# A nanobody against an addiction module antidote protein

A tryptophan in the first helix of the target, an addiction module antidote protein from Burkholderiales, offers a binder both a broad aromatic face and a hydrogen-bond donor. The binder here is a nanobody. All structures and binding changes described below come from a computational model, and none has been observed experimentally.

Target sequence: MKHTDWLNNKLKDDNFAAQYLTQAAQDLEPAVFIAALRHVVDARGGLAKVADVGNLSKASLYKAIPHSGQGNPTARTMFAALRASGLNLTFSAATQ

Starting nanobody: EVQLVESGGGLVQAGGSLRLSCVASGITISDDDMAWYRQPPGNERDWVATILKGITVYADSVKGRFTVSRDNAKNTLYLQMNSLEPEDTATYYCWDAEEDIWGQGTLVTVSS

The two are predicted to dock like this:
């Protein structure tokens, strides 16, 4: 179980975390974004903080935003995770 | 033995391009979290770019100019460097976060 805490340390940096999620959102496969969101959550307060912010159970969050990305979070769950992580959602036009 | 070997460094004029390669042996890197670092002469090693399960993230100083990619068939990580500036002069290192191993580095020199 040797993990470096390197990714967790990088994800505490706001610009890194925002770039990471933005890049993950460009993938057409939703599992890529959901897994990335879980990594950001783990680095920035964990599922406990998301549960508090969103008034959600931890059990539902484990299912909704698993490390595998094989979940289907509601929009409310996603916004709670982003808010708990101190991140805002912004939109831009697709590049052509 | 597990090794990372960087290549592709050299002397290039400002505005030019180089592609660095990091060939892995003894491991398969296809899903590994990996990064490029650089050490300018007389300075500490700085983070440049990362690939995380296909998600790429860049330091602000190189974003838009550098691109990380991976060729799983060749077990190779790449760093495409465009619009090079003298400030990009450094020894570039490949790092595999899963194995916590570094390559020996390849020198890039950008002249004005």
């Amino acid at each position: 179980m040797k993990h470096t805490d390197w990714l967790n340390n990088k994800l505490k940096d706001d610009n890194f975390a925002a770039q990471y999620l933005t890049q993950a959102a460009q993938d057409l496969e939703p599992a890529v974004f959901i897994a990335a969101l879980r990594h950001v959550v783990d680095a920035r307060g964990g599922l406990a903080k998301v549960a508090d912010v969103g008034n959600l159970s931890k059990a539902s969050l484990y299912k909704a935003i698993p490390h595998s990305g094989q979940g289907n979070p509601t929009a409310r769950t996603m916004f709670a995770a982003l808010r708990a992580s101190g991140l805002n959602l912004t939109f831009s036009a697709a590049t052509q | 033995e597990v090794q990372l070997v960087e290549s592709g460094g050299g002397l290039v004029q400002a505005g030019g391009s180089l592609r660095l390669s990091c060939v892995a042996s003894g491991i398969t890197i296809s899903d590994d979290d990996m990064a490029w670092y650089r050490q300018p002469p007389g300075n500490e090693r700085d983070w440049v770019a990362t690939i995380l399960k296909g998600i790429t993230v860049y330091a602000d100083s190189v974003k838009g100019r550098f691109t990380v990619s991976r060729d799983n068939a060749k077990n190779t990580l790449y760093l495409q460097m465009n619009s090079l500036e003298p400030e990009d002069t450094a020894t570039y290192y490949c790092w595999d976060a899963e194995e916590d191993i570094w390559g020996q580095g390849t020198l890039v020199t950008v002249s004005s």

Numbering is sequential along each chain and follows no antibody scheme. At the start, that tryptophan, target W6, hydrogen-bonds to nanobody Y37 and touches T50 and W95. Framework residue W47 rests against target K10 and F16, while CDR2 covers the surface around Y20. Each trial changes the nanobody and is compared with the current lead, initially the starting design.

## Trial 1: T56->N/V57->T

In CDR2, T56 grazes target Q19 and Q23, and V57 lies against F16, Q19 and Y20. The pair of changes is predicted to be deleterious, and no reliable binding mode emerges. Threonine keeps valine's shape but may bring an unwelcome hydroxyl to the aromatic rings.

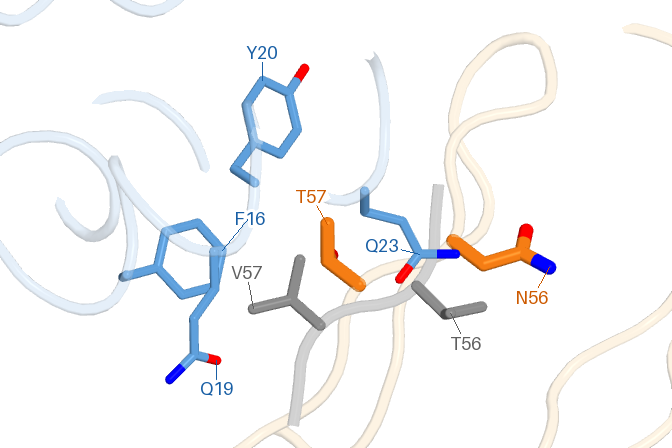
T56->N/V57->T near target F16, Q19, Y20 and Q23, with old side chains in gray, new ones in orange and target residues in blue. Throughout, dashed lines are the polar contacts of just the one model drawn; the text counts only contacts that most of the models share.

## Trial 2: A97->T/D100->Y

Neither of these CDR3 residues touches the target consistently. Replacing them is predicted to be deleterious. The docking becomes uncertain, which the original contacts do not explain.

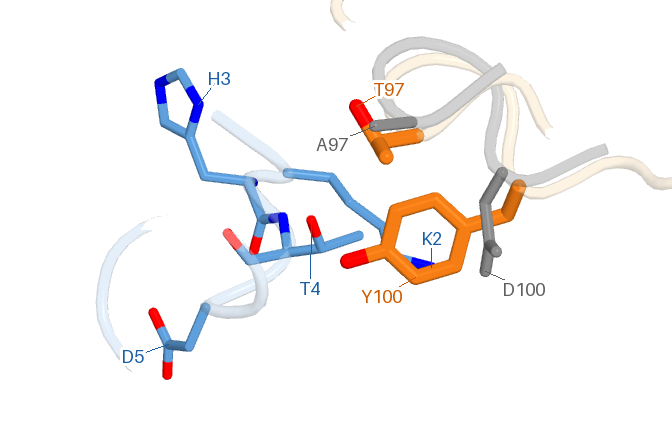
A97->T/D100->Y, overlaid on the earlier design's pose, near target K2, H3, T4 and D5.

## Trial 3: L52->Y/Y58->F

CDR2 residue L52 nestles among target L7, F16 and Y20, while Y58 hydrogen-bonds to Q19 through its backbone. The prediction is deleterious, with no trustworthy complex. Phenylalanine can make the same backbone bond, so crowding by Y52 is the likelier cause.

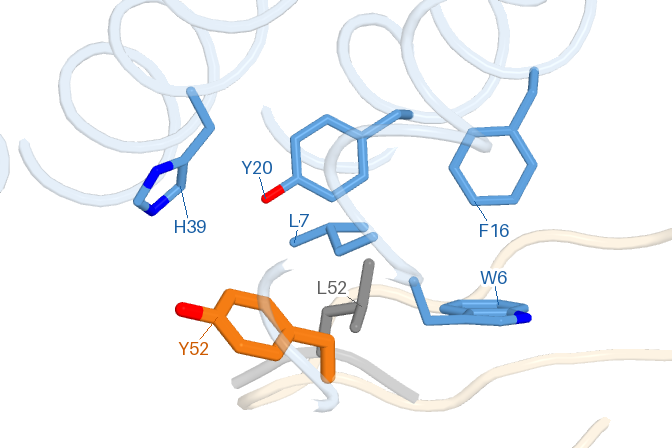
L52->Y among target W6, L7, F16, Y20 and H39.

## Trial 4: L52->I/A97->L

L52 contacts target L7, F16 and Y20, whereas A97 has no steady partner. This combination is predicted to be beneficial and becomes the current lead. I52 retains only the L7 contact, but L97 reaches target H3 and W6. Leucine's longer nonpolar side chain plausibly covers ring surface that alanine leaves open, though neither change is tested alone.

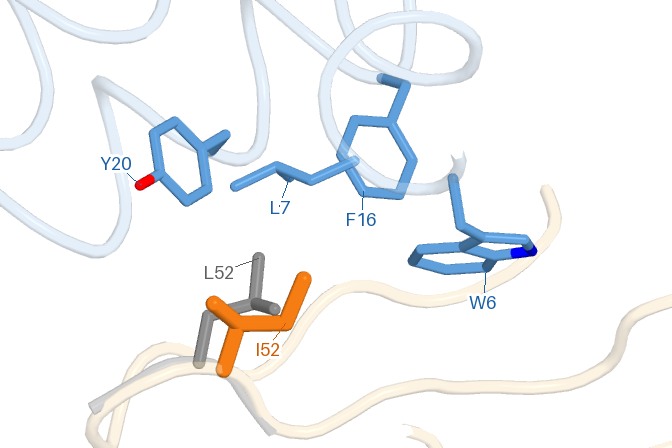
L52->I beside target W6, L7, F16 and Y20.

## Trial 5: I55->F/E98->N

I55 in CDR2 fits against target Y20, Q23, A24 and V32, and E98 in CDR3 touches H3. The changes are predicted to be deleterious, leaving the binder's placement unsettled. A rigid ring may fit poorly where isoleucine sits, and losing glutamate beside the histidine could also matter.

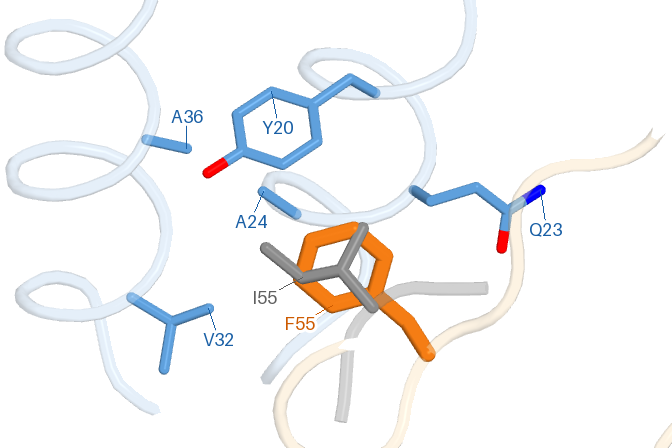
I55->F near target Y20, Q23, A24, V32 and A36.

## Trial 6: V57->L/L97->R

V57 meets target F16, Q19 and Y20, and L97 covers H3 and W6. A strongly deleterious effect is predicted, and no convincing complex forms. Arginine puts a charge where leucine makes nonpolar contact, although the extra bulk at 57 may contribute.

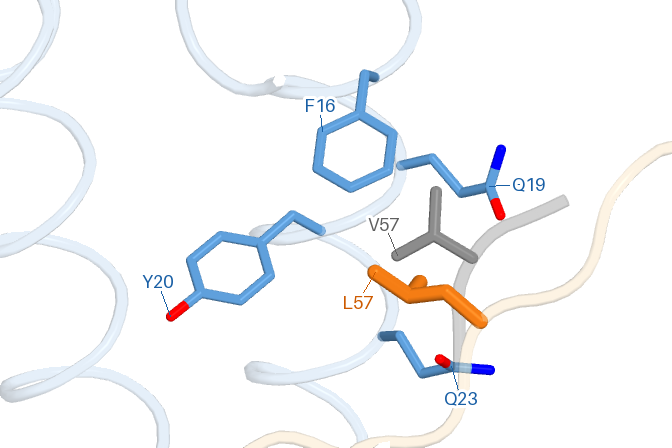
V57->L beside target F16, Q19, Y20 and Q23.

## Trial 7: I52->Y/I55->V

Within CDR2, I52 touches target L7, and I55 spans Y20, Q23, A24 and V32. Together the changes are predicted to be strongly deleterious. As in the earlier trial with Y52, the docking is unreliable. Tyrosine may be too large here, and valine may leave a gap at 55.

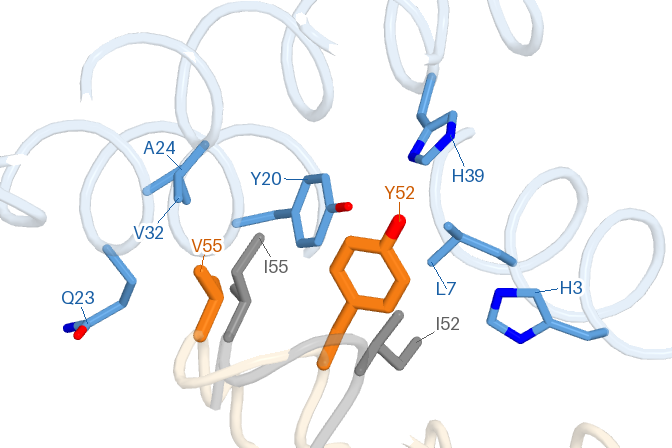
I52->Y/I55->V near target L7, Y20, Q23, A24 and V32.

## Trial 8: I52->N/I55->R

The same isoleucines, facing target L7 and the patch around Y20, now give way to polar residues. The predicted effect is strongly deleterious, with no dependable binding mode. Burying an amide and a charge against largely nonpolar surface probably costs hydration with little in return.

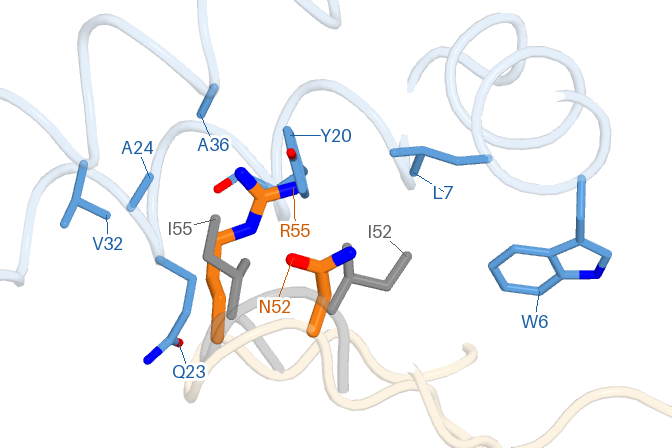
I52->N/I55->R, overlaid on the earlier design's pose, near target L7, Y20, Q23, A24 and V32.

## Trial 9: D33->Q/T56->Q

D33 in CDR1 rests against target H3, while T56 only brushes Q19 and Q23. This pair is predicted to be strongly deleterious, and the complex is poorly defined. The short, acidic aspartate may suit the histidine better than glutamine does, but the two changes cannot be separated.

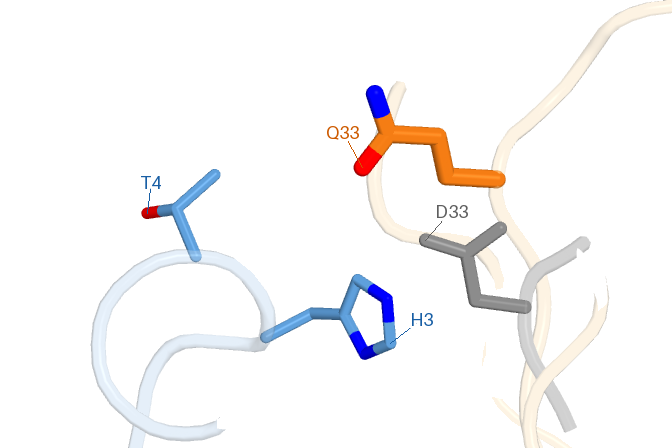
D33->Q beside target H3 and T4.

## Trial 10: L97->Y/D100->P

In CDR3, L97 lies against target H3 and W6, and D100 skims M1. The result is predicted to be strongly deleterious, with no credible docking. Tyrosine could overfill leucine's space, or proline could distort the loop.

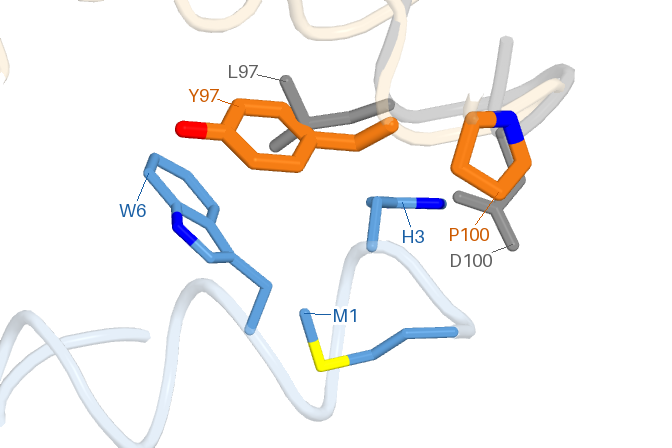
L97->Y/D100->P near target M1, H3 and W6.

## Trial 11: V57->L/E98->N

V57 contacts target F16, Q19 and Y20, and E98 contacts H3. The combination is predicted to be deleterious, although the complex stays well defined. L57 keeps valine's partners and adds Q23, while N98 only grazes H3. Elsewhere, nanobody W95 gains target M1 and I55 loses V32, so the larger leucine may nudge CDR2 out of place. Because L57 can be accommodated, R97 looks the likelier source of the disruption in trial 6.

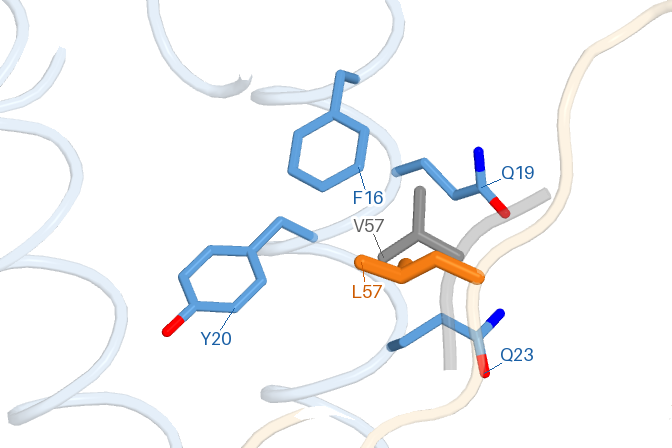
V57->L against target F16, Q19, Y20 and Q23.

## Trial 12: G54->T/T56->K

G54, in the CDR2 turn, has no lasting target contact, and T56 lightly touches Q19 and Q23. These changes are predicted to be beneficial, and both enter the current lead. T54 hydrogen-bonds to D27 in a target loop, while K56 remains as peripheral as its predecessor. A hydroxyl suits an aspartate, so the new bond is a plausible reason, though lysine's charge may also help.

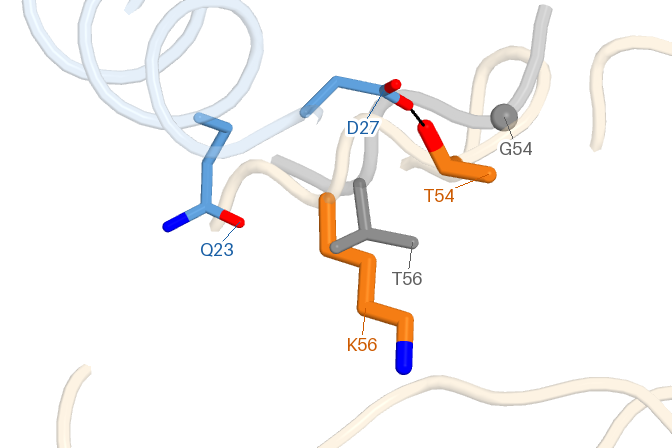
G54->T/T56->K near target Q23 and D27.

## Trial 13: I55->F/W95->M

I55 now touches target Y20, Q23 and A24, and W95 in CDR3 touches M1 and W6. The pair is predicted to be strongly deleterious, and the binder finds no reliable position. Methionine gives up a broad ring against W6, probably compounding a poor fit of phenylalanine at 55.

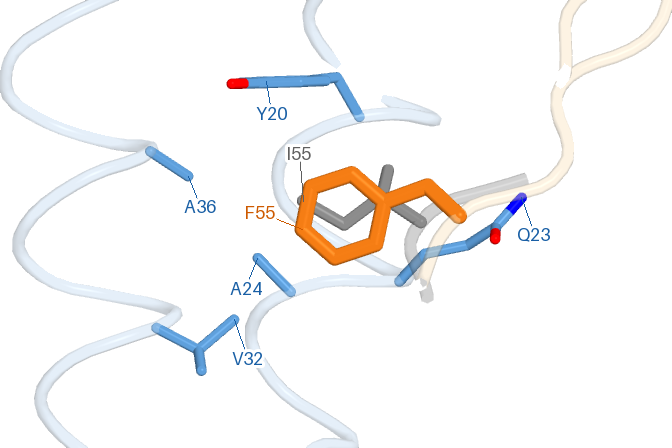
I55->F near target Y20, Q23, A24, V32 and A36.

## Trial 14: T50->E/T54->F

In CDR2, T50 sits against target W6, and T54 bonds to D27. Here the prediction is strongly deleterious, without a well-defined complex. Glutamate likely buries a charge beside the tryptophan, and phenylalanine has no hydroxyl to offer D27.

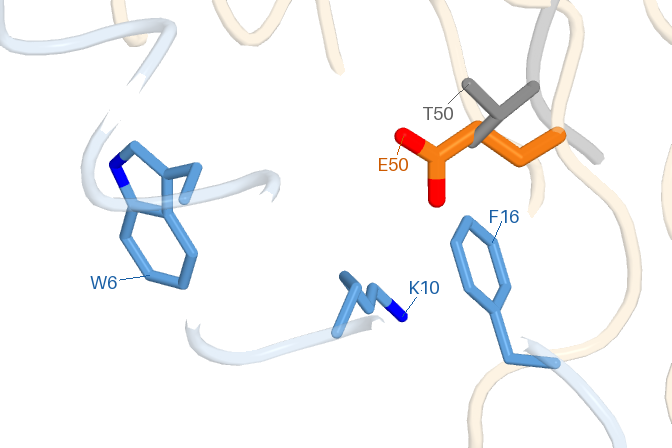
T50->E near target W6, K10 and F16.

## Trial 15: S30->G/Y58->I

S30 in CDR1 makes no steady target contact, and Y58 bonds to Q19 through its backbone. The changes are predicted to be beneficial and are carried into the current lead. G30 still has no partner, and I58 preserves the backbone bond. Nanobody T50 gains target F16, while I55 loses Q23. CDR2 may settle differently, but the contacts do not clearly explain the gain.

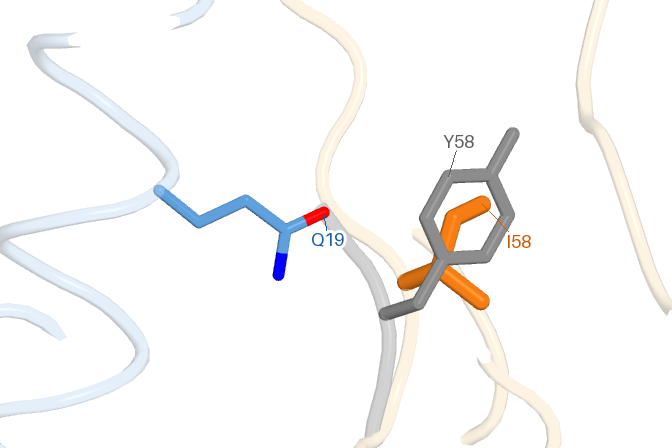
Y58->I beside target Q19.

## Trial 16: D33->Y/I55->Y

D33 touches target H3, and I55 lies against Y20, A24 and V32. The two tyrosines are predicted to be strongly deleterious, leaving the docking uncertain. One removes the acid beside H3, and the other again puts a ring at 55, where a compact aliphatic side chain seems to fit better.

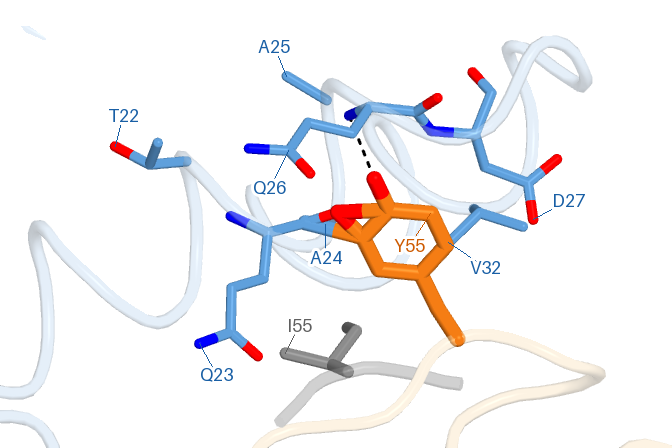
I55->Y near target Q23, A24, D27 and V32.

## Trial 17: V57->L/L97->R

The changes of trial 6 are applied to the current lead, where V57 still meets target F16, Q19 and Y20, and L97 meets H3 and W6. Once more they are predicted to be strongly deleterious, with no dependable complex. The intervening gains apparently cannot offset the pair, and arginine remains the main suspect.

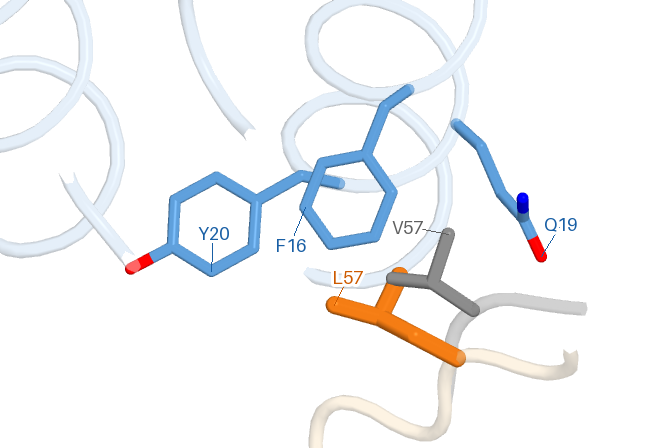
V57->L beside target F16, Q19 and Y20.

## What the target wants from a binder

The best design is the lead from trial 15, carrying S30->G/L52->I/G54->T/T56->K/Y58->I/A97->L. Its interface is modelled with confidence, and it is predicted to bind far better than the starting design.

Final nanobody: EVQLVESGGGLVQAGGSLRLSCVASGITIGDDDMAWYRQPPGNERDWVATIIKTIKVIADSVKGRFTVSRDNAKNTLYLQMNSLEPEDTATYYCWDLEEDIWGQGTLVTVSS

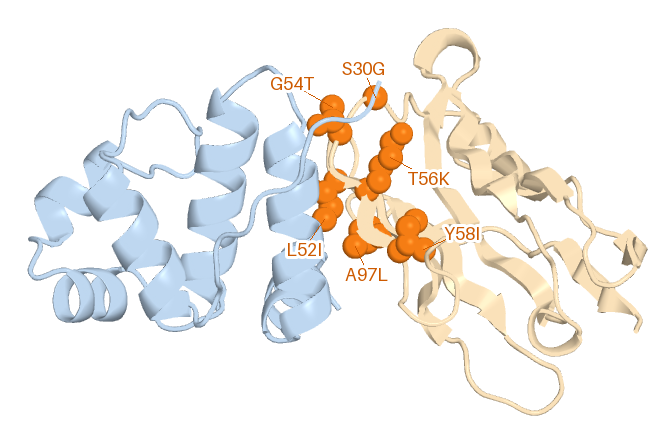
The whole final complex, with the target in pale blue, the binder in pale orange and side chains that differ from the start as orange spheres.

The predictions favor enclosing target W6 with aromatic residues at nanobody positions 37, 47 and 95, a small uncharged threonine at 50 and leucine at 97. Across target L7, F16, Y20, A24 and V32, they favor branched aliphatic side chains: isoleucine at 52 and 55, and valine at 57.

Polar contacts line the rim. Nanobody T54 hydrogen-bonds to target D27, D60 to N15, and the backbone of position 58 to Q19, a bond that does not need tyrosine. The acidic D33 and E98 flank target H3 and appear worth keeping.

The predictions disfavor rings at 52, 55 and 97, charges at 50, 55 and 97, and polar replacements at 52 and 57. Since every trial pairs two changes, each preference for a single position remains an inference.